# Shaping a minibinder against an acyl carrier protein

A conserved serine, the attachment point for the arm on which acyl carrier proteins hold their cargo, marked this binding site. The target was an acyl carrier protein from Alphaproteobacteria, and the binder was a helical miniprotein of 78 residues.

Target sequence: MNIEEKIRTLITQNVGGVDGNAIPSDAILLEAGLDSLDTATVLLEVQEEFDITLPEGQENDFDTIAKMTKFVSNLLK

Starting binder: MTREEIREIIDRIKEGKTVEEAIANAPEDIRPIVSEAFDEFEEALRSRGESADNIMAYLAGPGAIPFILRFLRLLRRQ

Here is the predicted structure of the unmutated complex.
């Protein structure tokens, strides 16, 4: 399963009423149907799934699936 | 602790409640976790050179996500 597909699965599993596969990769999650608790939950799950830590103070830089995928890809190579 | 209880705390903070007001109905064991998350978030703002004086207004916008993430991390460490 590729990184983007895993991130979309984490959204579906952790956010009630939201299909992670229906969210465009460029859509800001807060505007796509996630509230701030949902978005923070997804960020936590991504960090735990891929065993990574987002830079402190930069959490708003990961507000789309595309940005999260790119960051994870760069760390895992 | 349930997702609904967590959501209530977050919603109260977004409404501009103080930390004490936001956790007034929360289980007693959650109160120090929220306080610690608030302290860590305040320090993170200062580290970036941002003023922490209006932290509640900052939390009402998109800045709430860093605070909530710190709170969730502390909950999982318990």
């Amino acid at each position: 399963m590729n990184i983007e597909e895993k991130i979309r699965t984490l959204i579906t599993q952790n956010v009630g009423g939201v299909d992670g596969n229906a969210i465009p990769s460029d859509a800001i999650l807060l505007e796509a149907g996630l509230d701030s608790l949902d978005t923070a939950t997804v960020l936590l799950e991504v960090q735990e799934e891929f065993d990574i830590t987002l830079p402190e103070g930069q959490e708003n830089d990961f507000d789309t699936i595309a940005k999260m995928t790119k960051f994870v890809s760069n760390l895992l190579k | 602790m349930t997702r609904e209880e967590i959501r209530e705390i977050i919603d109260r903070i977004k409404e501009g409640k103080t930390v004490e007001e936001a956790i007034a109905n929360a289980p007693e064991d959650i109160r120090p976790i929220v306080s610690e998350a608030f302290d860590e978030f305040e320090e993170a703002l200062r580290s970036r050179g941002e003023s922490a004086d209006n932290i509640m207004a900052y939390l009402a916008g998109p800045g709430a996500i860093p605070f909530i993430l710190r709170f969730l991390r502390l909950l999982r460490r318990q």

All structures and binding effects described here were predicted by computation, and none was measured.

At the start, binder helix 5 lay along the target helix running from that serine, Ser36, past Leu37, Ala40 and Leu44. Arginines from binder helices 1 and 5 paired with the acidic residues around this largely nonpolar strip. Each variant was made from, and compared with, the working design, meaning the best binder up to that point. All changed residues belonged to the binder.

## 1. Positions 6 and 73

The first variant had tyrosine in place of Ile6, which touched target Leu37, and tryptophan in place of Arg73, which hydrogen-bonded to target Gln47. Computed binding went down sharply. No reliable binding arrangement emerged, so crowding by the rings was only a possible explanation.

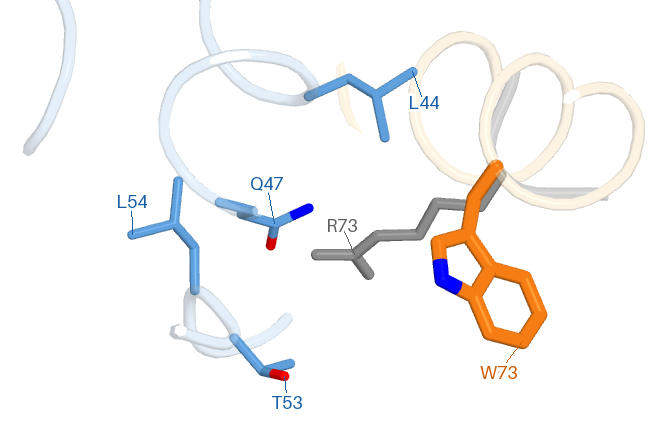
Tryptophan (orange) in place of Arg73 (gray), with target residues including Leu44 and Gln47 in blue. Here and below, any dashes link polar atoms that lie close in one sampled model; a bond that most other predictions lack is treated as absent in the text.

## 2. Positions 3 and 65

Serine stood in place of Arg3, which engaged target Leu37, Asp38 and Thr41, and proline in place of Ile65, which rested on target Leu30, Ser36, Thr39 and Ala40. Predicted affinity was far lower, and the binder's placement was uncertain. Serine cannot form arginine's salt bridge to Asp38, and proline can distort a helix, so either might have contributed.

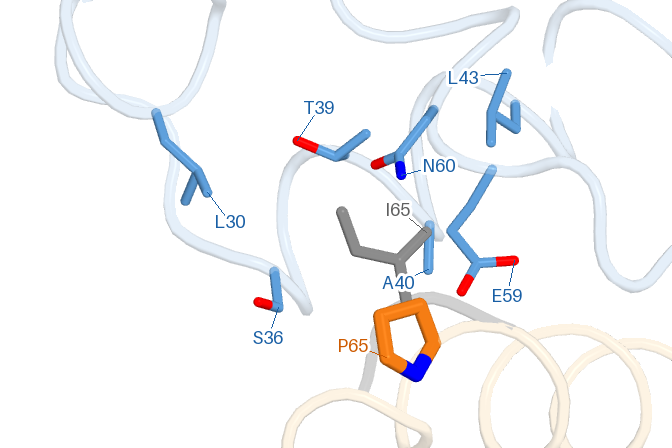
Proline in place of Ile65, near target Ser36, Thr39 and Ala40.

## 3. Positions 69 and 72

Phenylalanine went in place of both Leu69, which touched target Leu44, and Leu72, which met target Leu37, Ala40 and Thr41. This variant was expected to be a much weaker binder. It had no dependable modelled fit, perhaps because rigid rings were too bulky for the space between the helices.

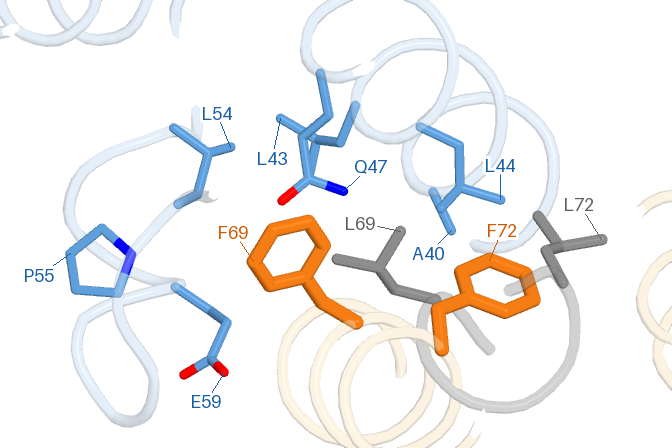
Phenylalanines in place of Leu69 and Leu72, with target Ala40, Leu43 and Leu44.

## 4. Positions 6 and 65

The changes were methionine in place of Ile6, beside target Leu37, and leucine in place of Ile65, on the patch around target Ser36. Predicted affinity was much lower. Met6 made no lasting contact, Leu65 shifted toward target Leu43 and Glu59, and binder Arg3 and Lys14 lost their hydrogen bonds to the target. Even these conservative changes apparently loosened helix 1.

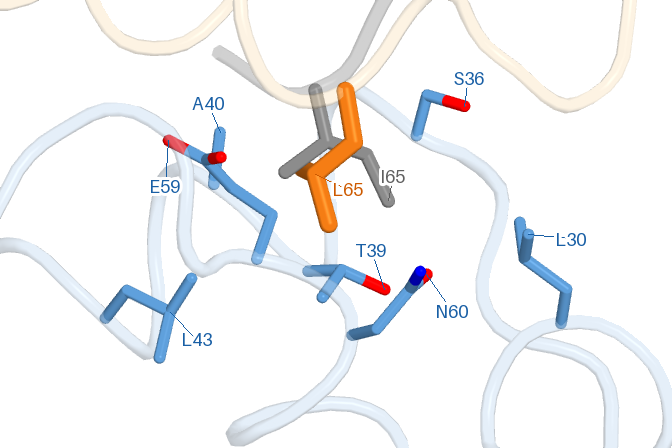
Leucine in place of Ile65, among target Thr39, Ala40, Leu43 and Glu59.

## 5. Positions 7 and 76

Lysine came in place of Arg7, which paired with target Asp35 and Asp38, and glutamine in place of Arg76, which paired with target Glu45 and Glu48. Computed binding went down. Lys7 reached only Asp35, and Gln76 merely lay against target Leu44. A new salt bridge from binder Arg73 to target Glu56 seemed insufficient to replace those lost.

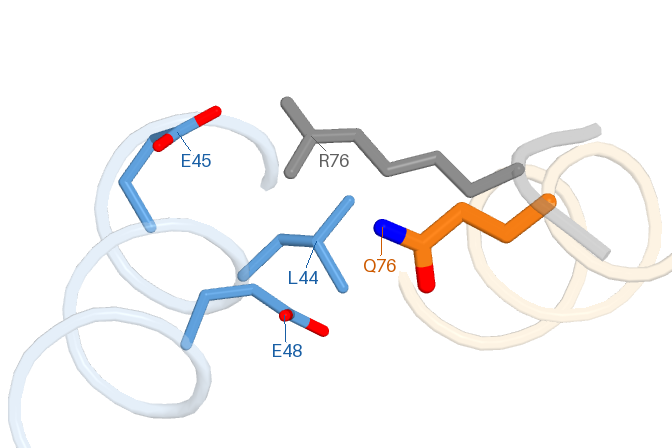
Glutamine in place of Arg76, facing target Leu44, Glu45 and Glu48.

## 6. Positions 7 and 48

Lysine in place of Arg7, the partner of target Asp35 and Asp38, now came with glycine in place of Arg48, which touched target Gly57. The pair was expected to reduce affinity greatly. The complex could not be modelled with confidence, but glycine may have destabilized helix 3 while lysine weakened the charge pairing.

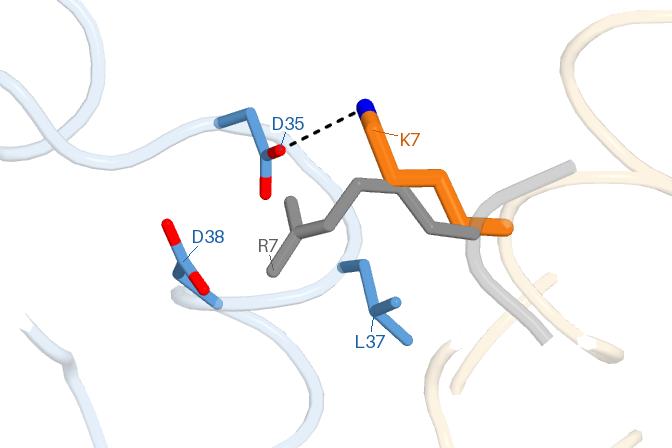
Lysine in place of Arg7, beside target Asp35, Leu37 and Asp38.

## 7. Positions 3 and 65

This variant carried alanine in place of Arg3, which bonded to target Asp38 and Thr41, and asparagine in place of Ile65, which lay over target Thr39 and its neighbours. Predicted affinity was lower. Both new residues only grazed the target, and the binder shifted, costing its Ile68 and Leu72 some packing. Losing the arginine anchor, or adding a polar group at 65, may have let it slide.

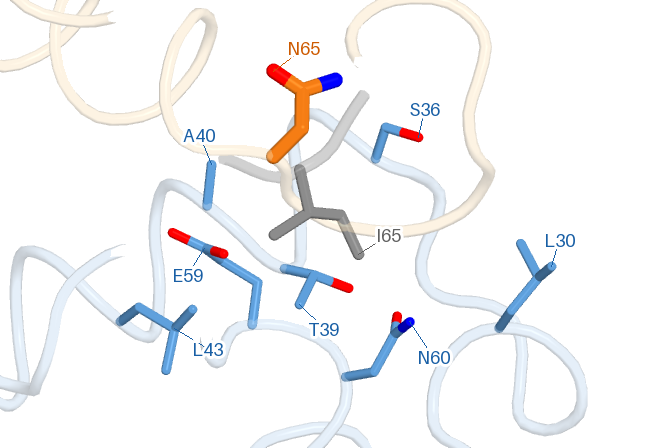
Asparagine in place of Ile65, with target Ser36, Thr39 and Glu59.

## 8. Positions 6 and 7

Tyrosine was put in place of Ile6 and isoleucine in place of Arg7. Both old residues touched target Leu37, and the arginine also bridged target Asp35 and Asp38. Computed binding went down steeply, leaving no trustworthy structure to inspect. Isoleucine's inability to pair with acids was one plausible cause, and tyrosine's bulk another.

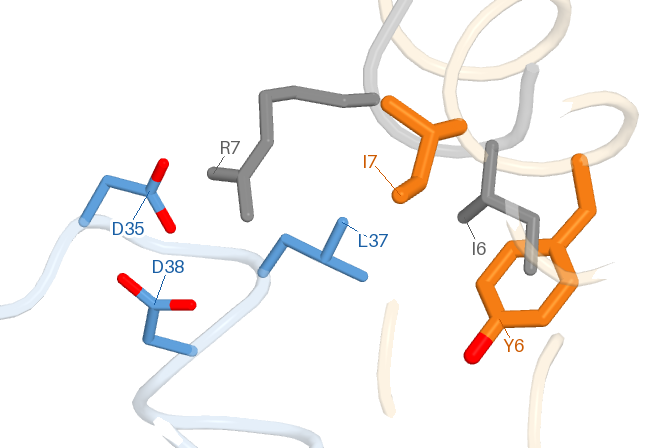
Tyrosine in place of Ile6 and isoleucine in place of Arg7, near target Asp35, Leu37 and Asp38.

## 9. Positions 64 and 65

Valine went in place of Ala64, which brushed target Ser36, and alanine in place of Ile65, which covered target Leu30, Ser36, Thr39 and Ala40. Predicted affinity was essentially unchanged, and the starting binder remained the working design.

Val64 still brushed Ser36, while Ala65 scarcely reached target Asn60. New contacts elsewhere, including a backbone hydrogen bond between binder Pro62 and Asn60, may have offset the lost packing.

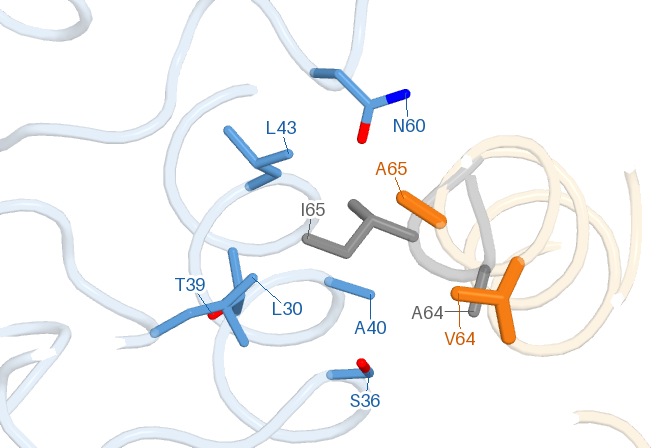
Valine in place of Ala64 and alanine in place of Ile65, with target Ser36, Thr39 and Asn60.

## 10. Positions 44 and 69

Methionine stood in place of both Ala44, which had no consistent target contact, and Leu69, which touched target Leu44. These changes were expected to enhance affinity, and both entered the working design.

Binder Met44 reached target Glu56 and Gly57, while Met69 spread across target Ala40, Leu43 and Leu44. Long, flexible side chains probably followed the surface more closely, although neither change was tested alone.

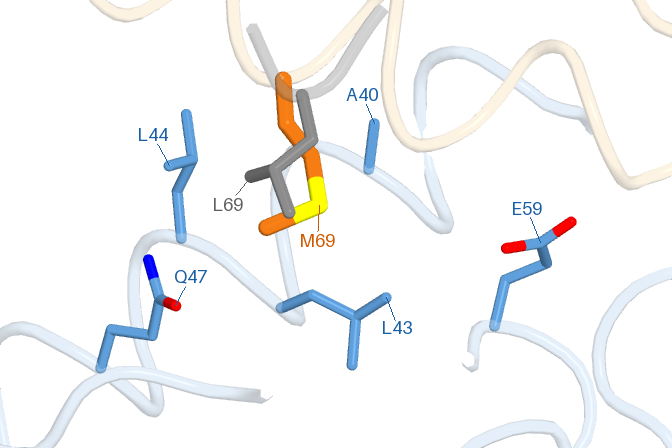
Methionine in place of Leu69, against target Ala40, Leu43 and Leu44.

## 11. Positions 69 and 72

Next came isoleucine in place of Met69, on target Ala40, Leu43 and Leu44, and tyrosine in place of Leu72, on target Leu37, Ala40, Thr41 and Leu44. Predicted affinity was far lower. Ile69 retained methionine's partners, but Tyr72 lost Ala40 and Thr41, and binder Ile6 and Ile10 left Leu37. The pattern suggested that the ring had wedged the surfaces apart.

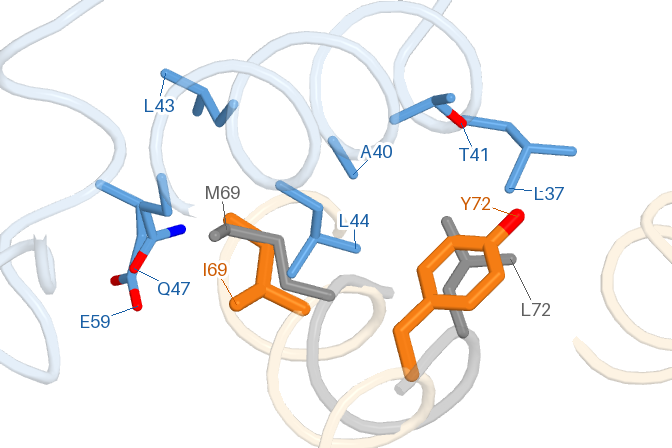
Isoleucine in place of Met69 and tyrosine in place of Leu72, along target Leu37, Ala40 and Leu44.

## 12. Positions 70 and 76

Glutamate in place of Arg70, which paired with target Glu56, accompanied valine in place of Arg76, which paired with target Glu45 and Glu48. Computed binding went down a long way. Glu70 sat close to the equally negative Glu56, and Val76 had no stable partner. Repulsion probably compounded the loss of salt bridges.

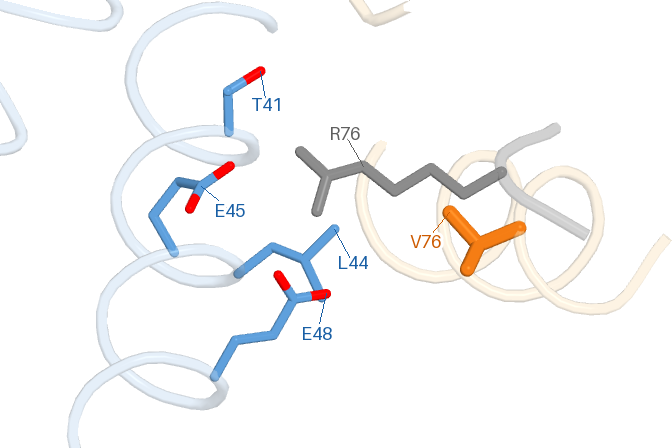
Valine in place of Arg76, opposite target Leu44, Glu45 and Glu48.

## 13. Positions 3 and 35

Lysine went in place of Arg3, which contacted target Leu37, Asp38 and Thr41, and arginine in place of Ser35, which had no regular target partner. The variant was expected to be a stronger binder and became the working design.

Lys3 kept the Leu37 packing and Asp38 salt bridge but hydrogen-bonded to the backbone of target Asn14 instead of to Thr41. That exchange may have helped. Binder Arg35 made no steady contact, though its charge might have attracted the acidic target from a distance.

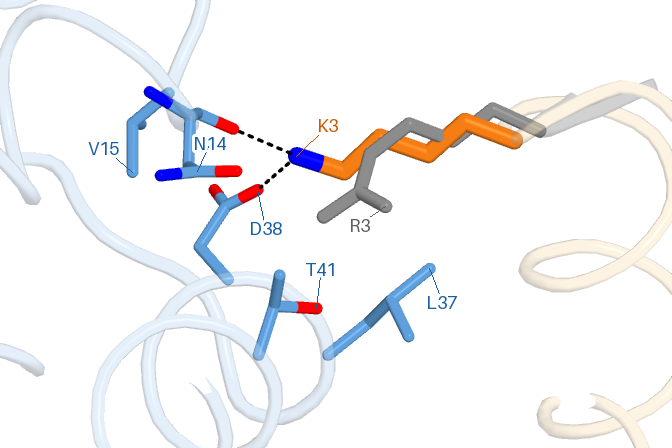
Lysine in place of Arg3, with target Asn14, Leu37, Asp38 and Thr41.

## 14. Positions 48 and 65

This variant had tyrosine in place of Arg48, by then bonded to target Gly57 and Glu59, and tryptophan in place of Ile65, on target Leu30, Ser36, Thr39 and Ala40. Predicted affinity was much lower. Tyr48 still touched Gly57 but lacked the hydrogen bond and salt bridge, while Trp65 traded Leu30 and Ala40 for target Leu43 and Glu59. Lost charge and excess bulk were both plausible causes.

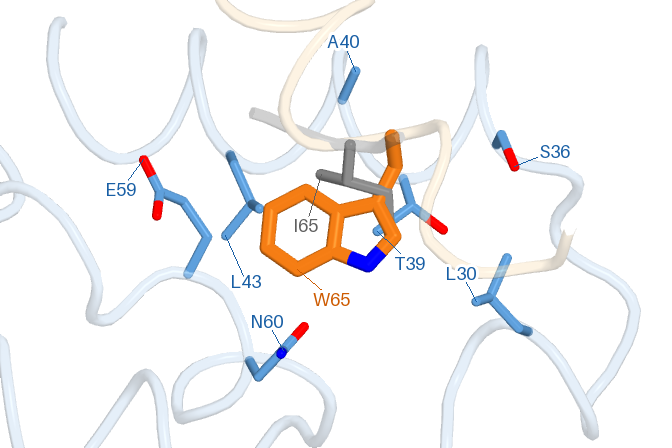
Tryptophan in place of Ile65, near target Ser36, Thr39, Leu43 and Glu59.

## 15. Positions 3 and 63

Arginine returned in place of Lys3, which engaged target Asn14, Leu37 and Asp38, alongside leucine in place of Gly63, which skimmed target Glu59. The combination was expected to reduce affinity substantially. Arg3 swapped Asn14 for target Thr41, and Leu63 found no lasting partner. Since earlier working designs had tolerated Arg3, backbone strain from losing glycine was possible, but the contacts did not explain so large a drop.

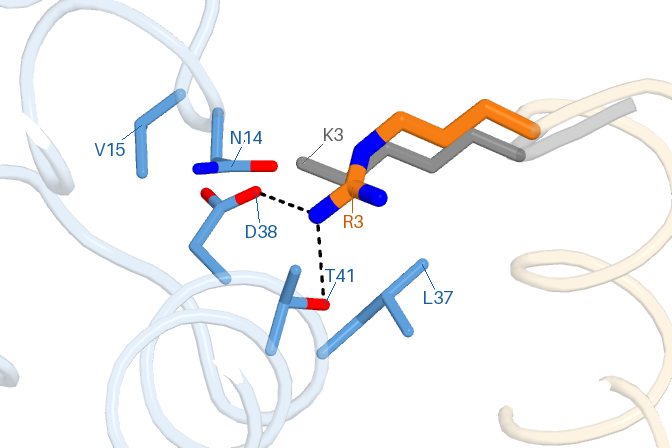
Arginine in place of Lys3, beside target Asn14, Asp38 and Thr41.

## 16. Positions 48 and 72

Glycine stood in place of Arg48, the partner of target Gly57 and Glu59, and glutamine in place of Leu72, which sat on target Leu37, Ala40 and Leu44. Computed binding went down heavily, and no convincing complex was predicted. Burying an amide among nonpolar groups was probably costly, as was losing arginine's polar bonds.

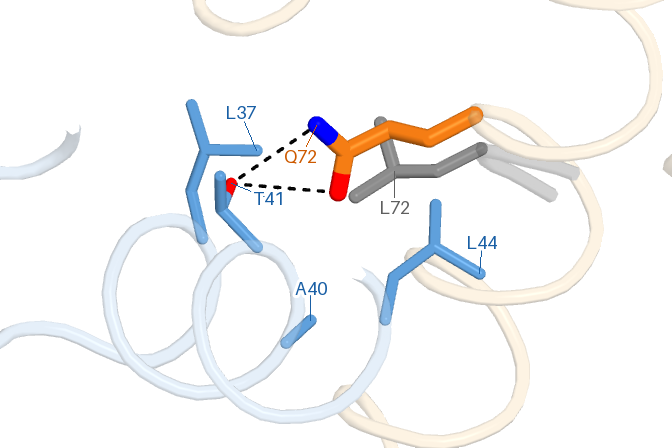
Glutamine in place of Leu72, among target Leu37, Ala40, Thr41 and Leu44.

## 17. Positions 10 and 62

The changes were leucine in place of Ile10, which touched target Leu37, and glutamate in place of Pro62, a loop residue in faint contact with target Leu30 and Glu59. Predicted affinity was higher, and the working design took both.

Leu10 stayed on Leu37, and Glu62 made a backbone hydrogen bond with target Asn60. Binder Lys3, Pro66 and Met69 gained packing against target Asp38, Asn60 and Glu59, respectively. Removing proline may have let the loop settle closer, though leucine could also have contributed.

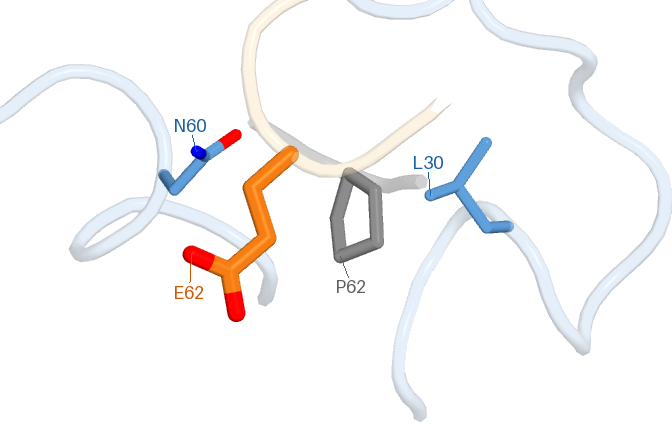
Glutamate in place of Pro62, with target Leu30 and Asn60.

## 18. Positions 48 and 70

Leucine came in place of Arg48, which rested on target Gly57, and glutamine in place of Arg70, which bridged target Glu56 and Glu59. The result was expected to be a far weaker binder. Its position on the target was unresolved, but removing positive charge beside this acidic stretch was a likely cause.

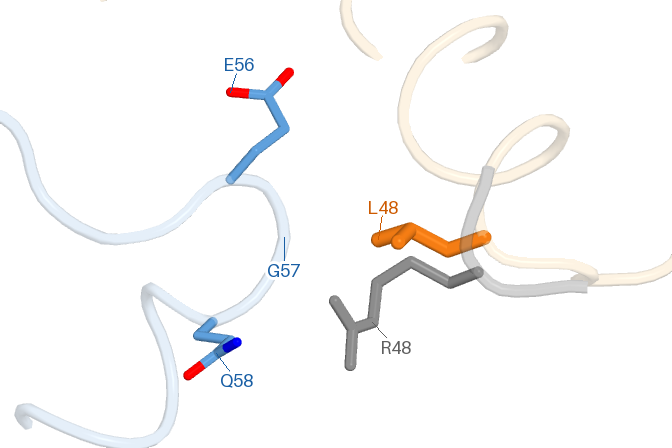
Leucine in place of Arg48, overlaid on the earlier design's pose near target Glu56, Gly57 and Gln58.

## 19. Positions 44 and 65

Tyrosine went in place of Met44, which touched target Gly57, and methionine in place of Ile65, which met target Ser36, Thr39 and Ala40. Computed binding went down sharply. Tyr44 kept Gly57, but binder Arg48 lost it, and Met65 moved from Ser36 toward target Leu43 and Glu59. The ring may have displaced the arginine, or methionine may have fitted poorly.

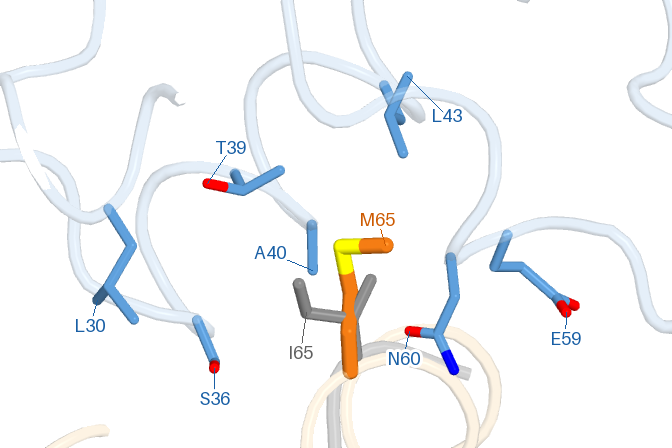
Methionine in place of Ile65, with target Ser36, Leu43 and Glu59.

## What the predictions favored

The best design was variant 17, with predicted affinity far higher than at the start. It carried forward Met44 and Met69, then Lys3 and Arg35, and lastly Leu10 and Glu62.

Final binder: MTKEEIREILDRIKEGKTVEEAIANAPEDIRPIVREAFDEFEEMLRSRGESADNIMAYLAGEGAIPFIMRFLRLLRRQ

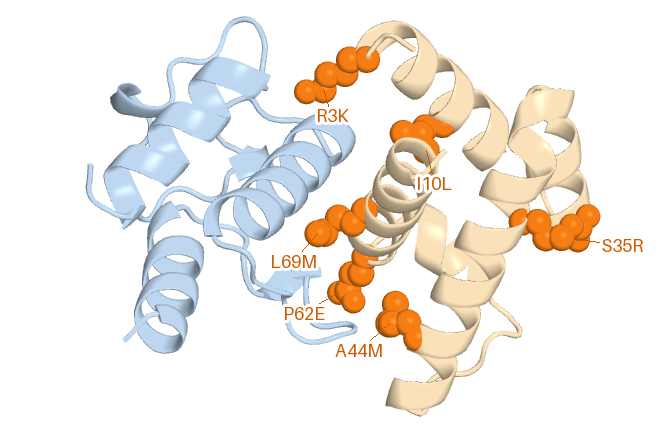
The final complex, with the target pale blue, the binder pale orange and side chains that differ from the start as orange spheres.

The predictions favored an aliphatic centre. Binder Ile6 and Leu10 met target Leu37, while Ile65, Ile68, Met69 and Leu72 covered the target helix from Ser36 to Leu44. At the edge, flexible Met44 reached target Gly57, and the binder loop at position 62 made a backbone hydrogen bond with target Asn60.

Around that centre they favored long, positive side chains: binder Lys3 for target Asp38, Arg7 for Asp35 and Asp38, Arg70 for Glu56 and Glu59, and Arg76 for Glu45 and Glu48, with binder Arg48 beside target Gly57.

Because changes came in pairs, the lessons on what to avoid remained inferences. Predicted affinity was lower whenever a variant removed the charge at binder position 3, 7, 48, 70 or 76, or placed an aromatic ring at 6, 44, 65, 69, 72 or 73. The same held for polar amides at 65 or 72. Position 65 tolerated alanine alongside Val64, but variants with leucine, methionine or proline there fared poorly, suggesting that shape mattered as well as nonpolar character.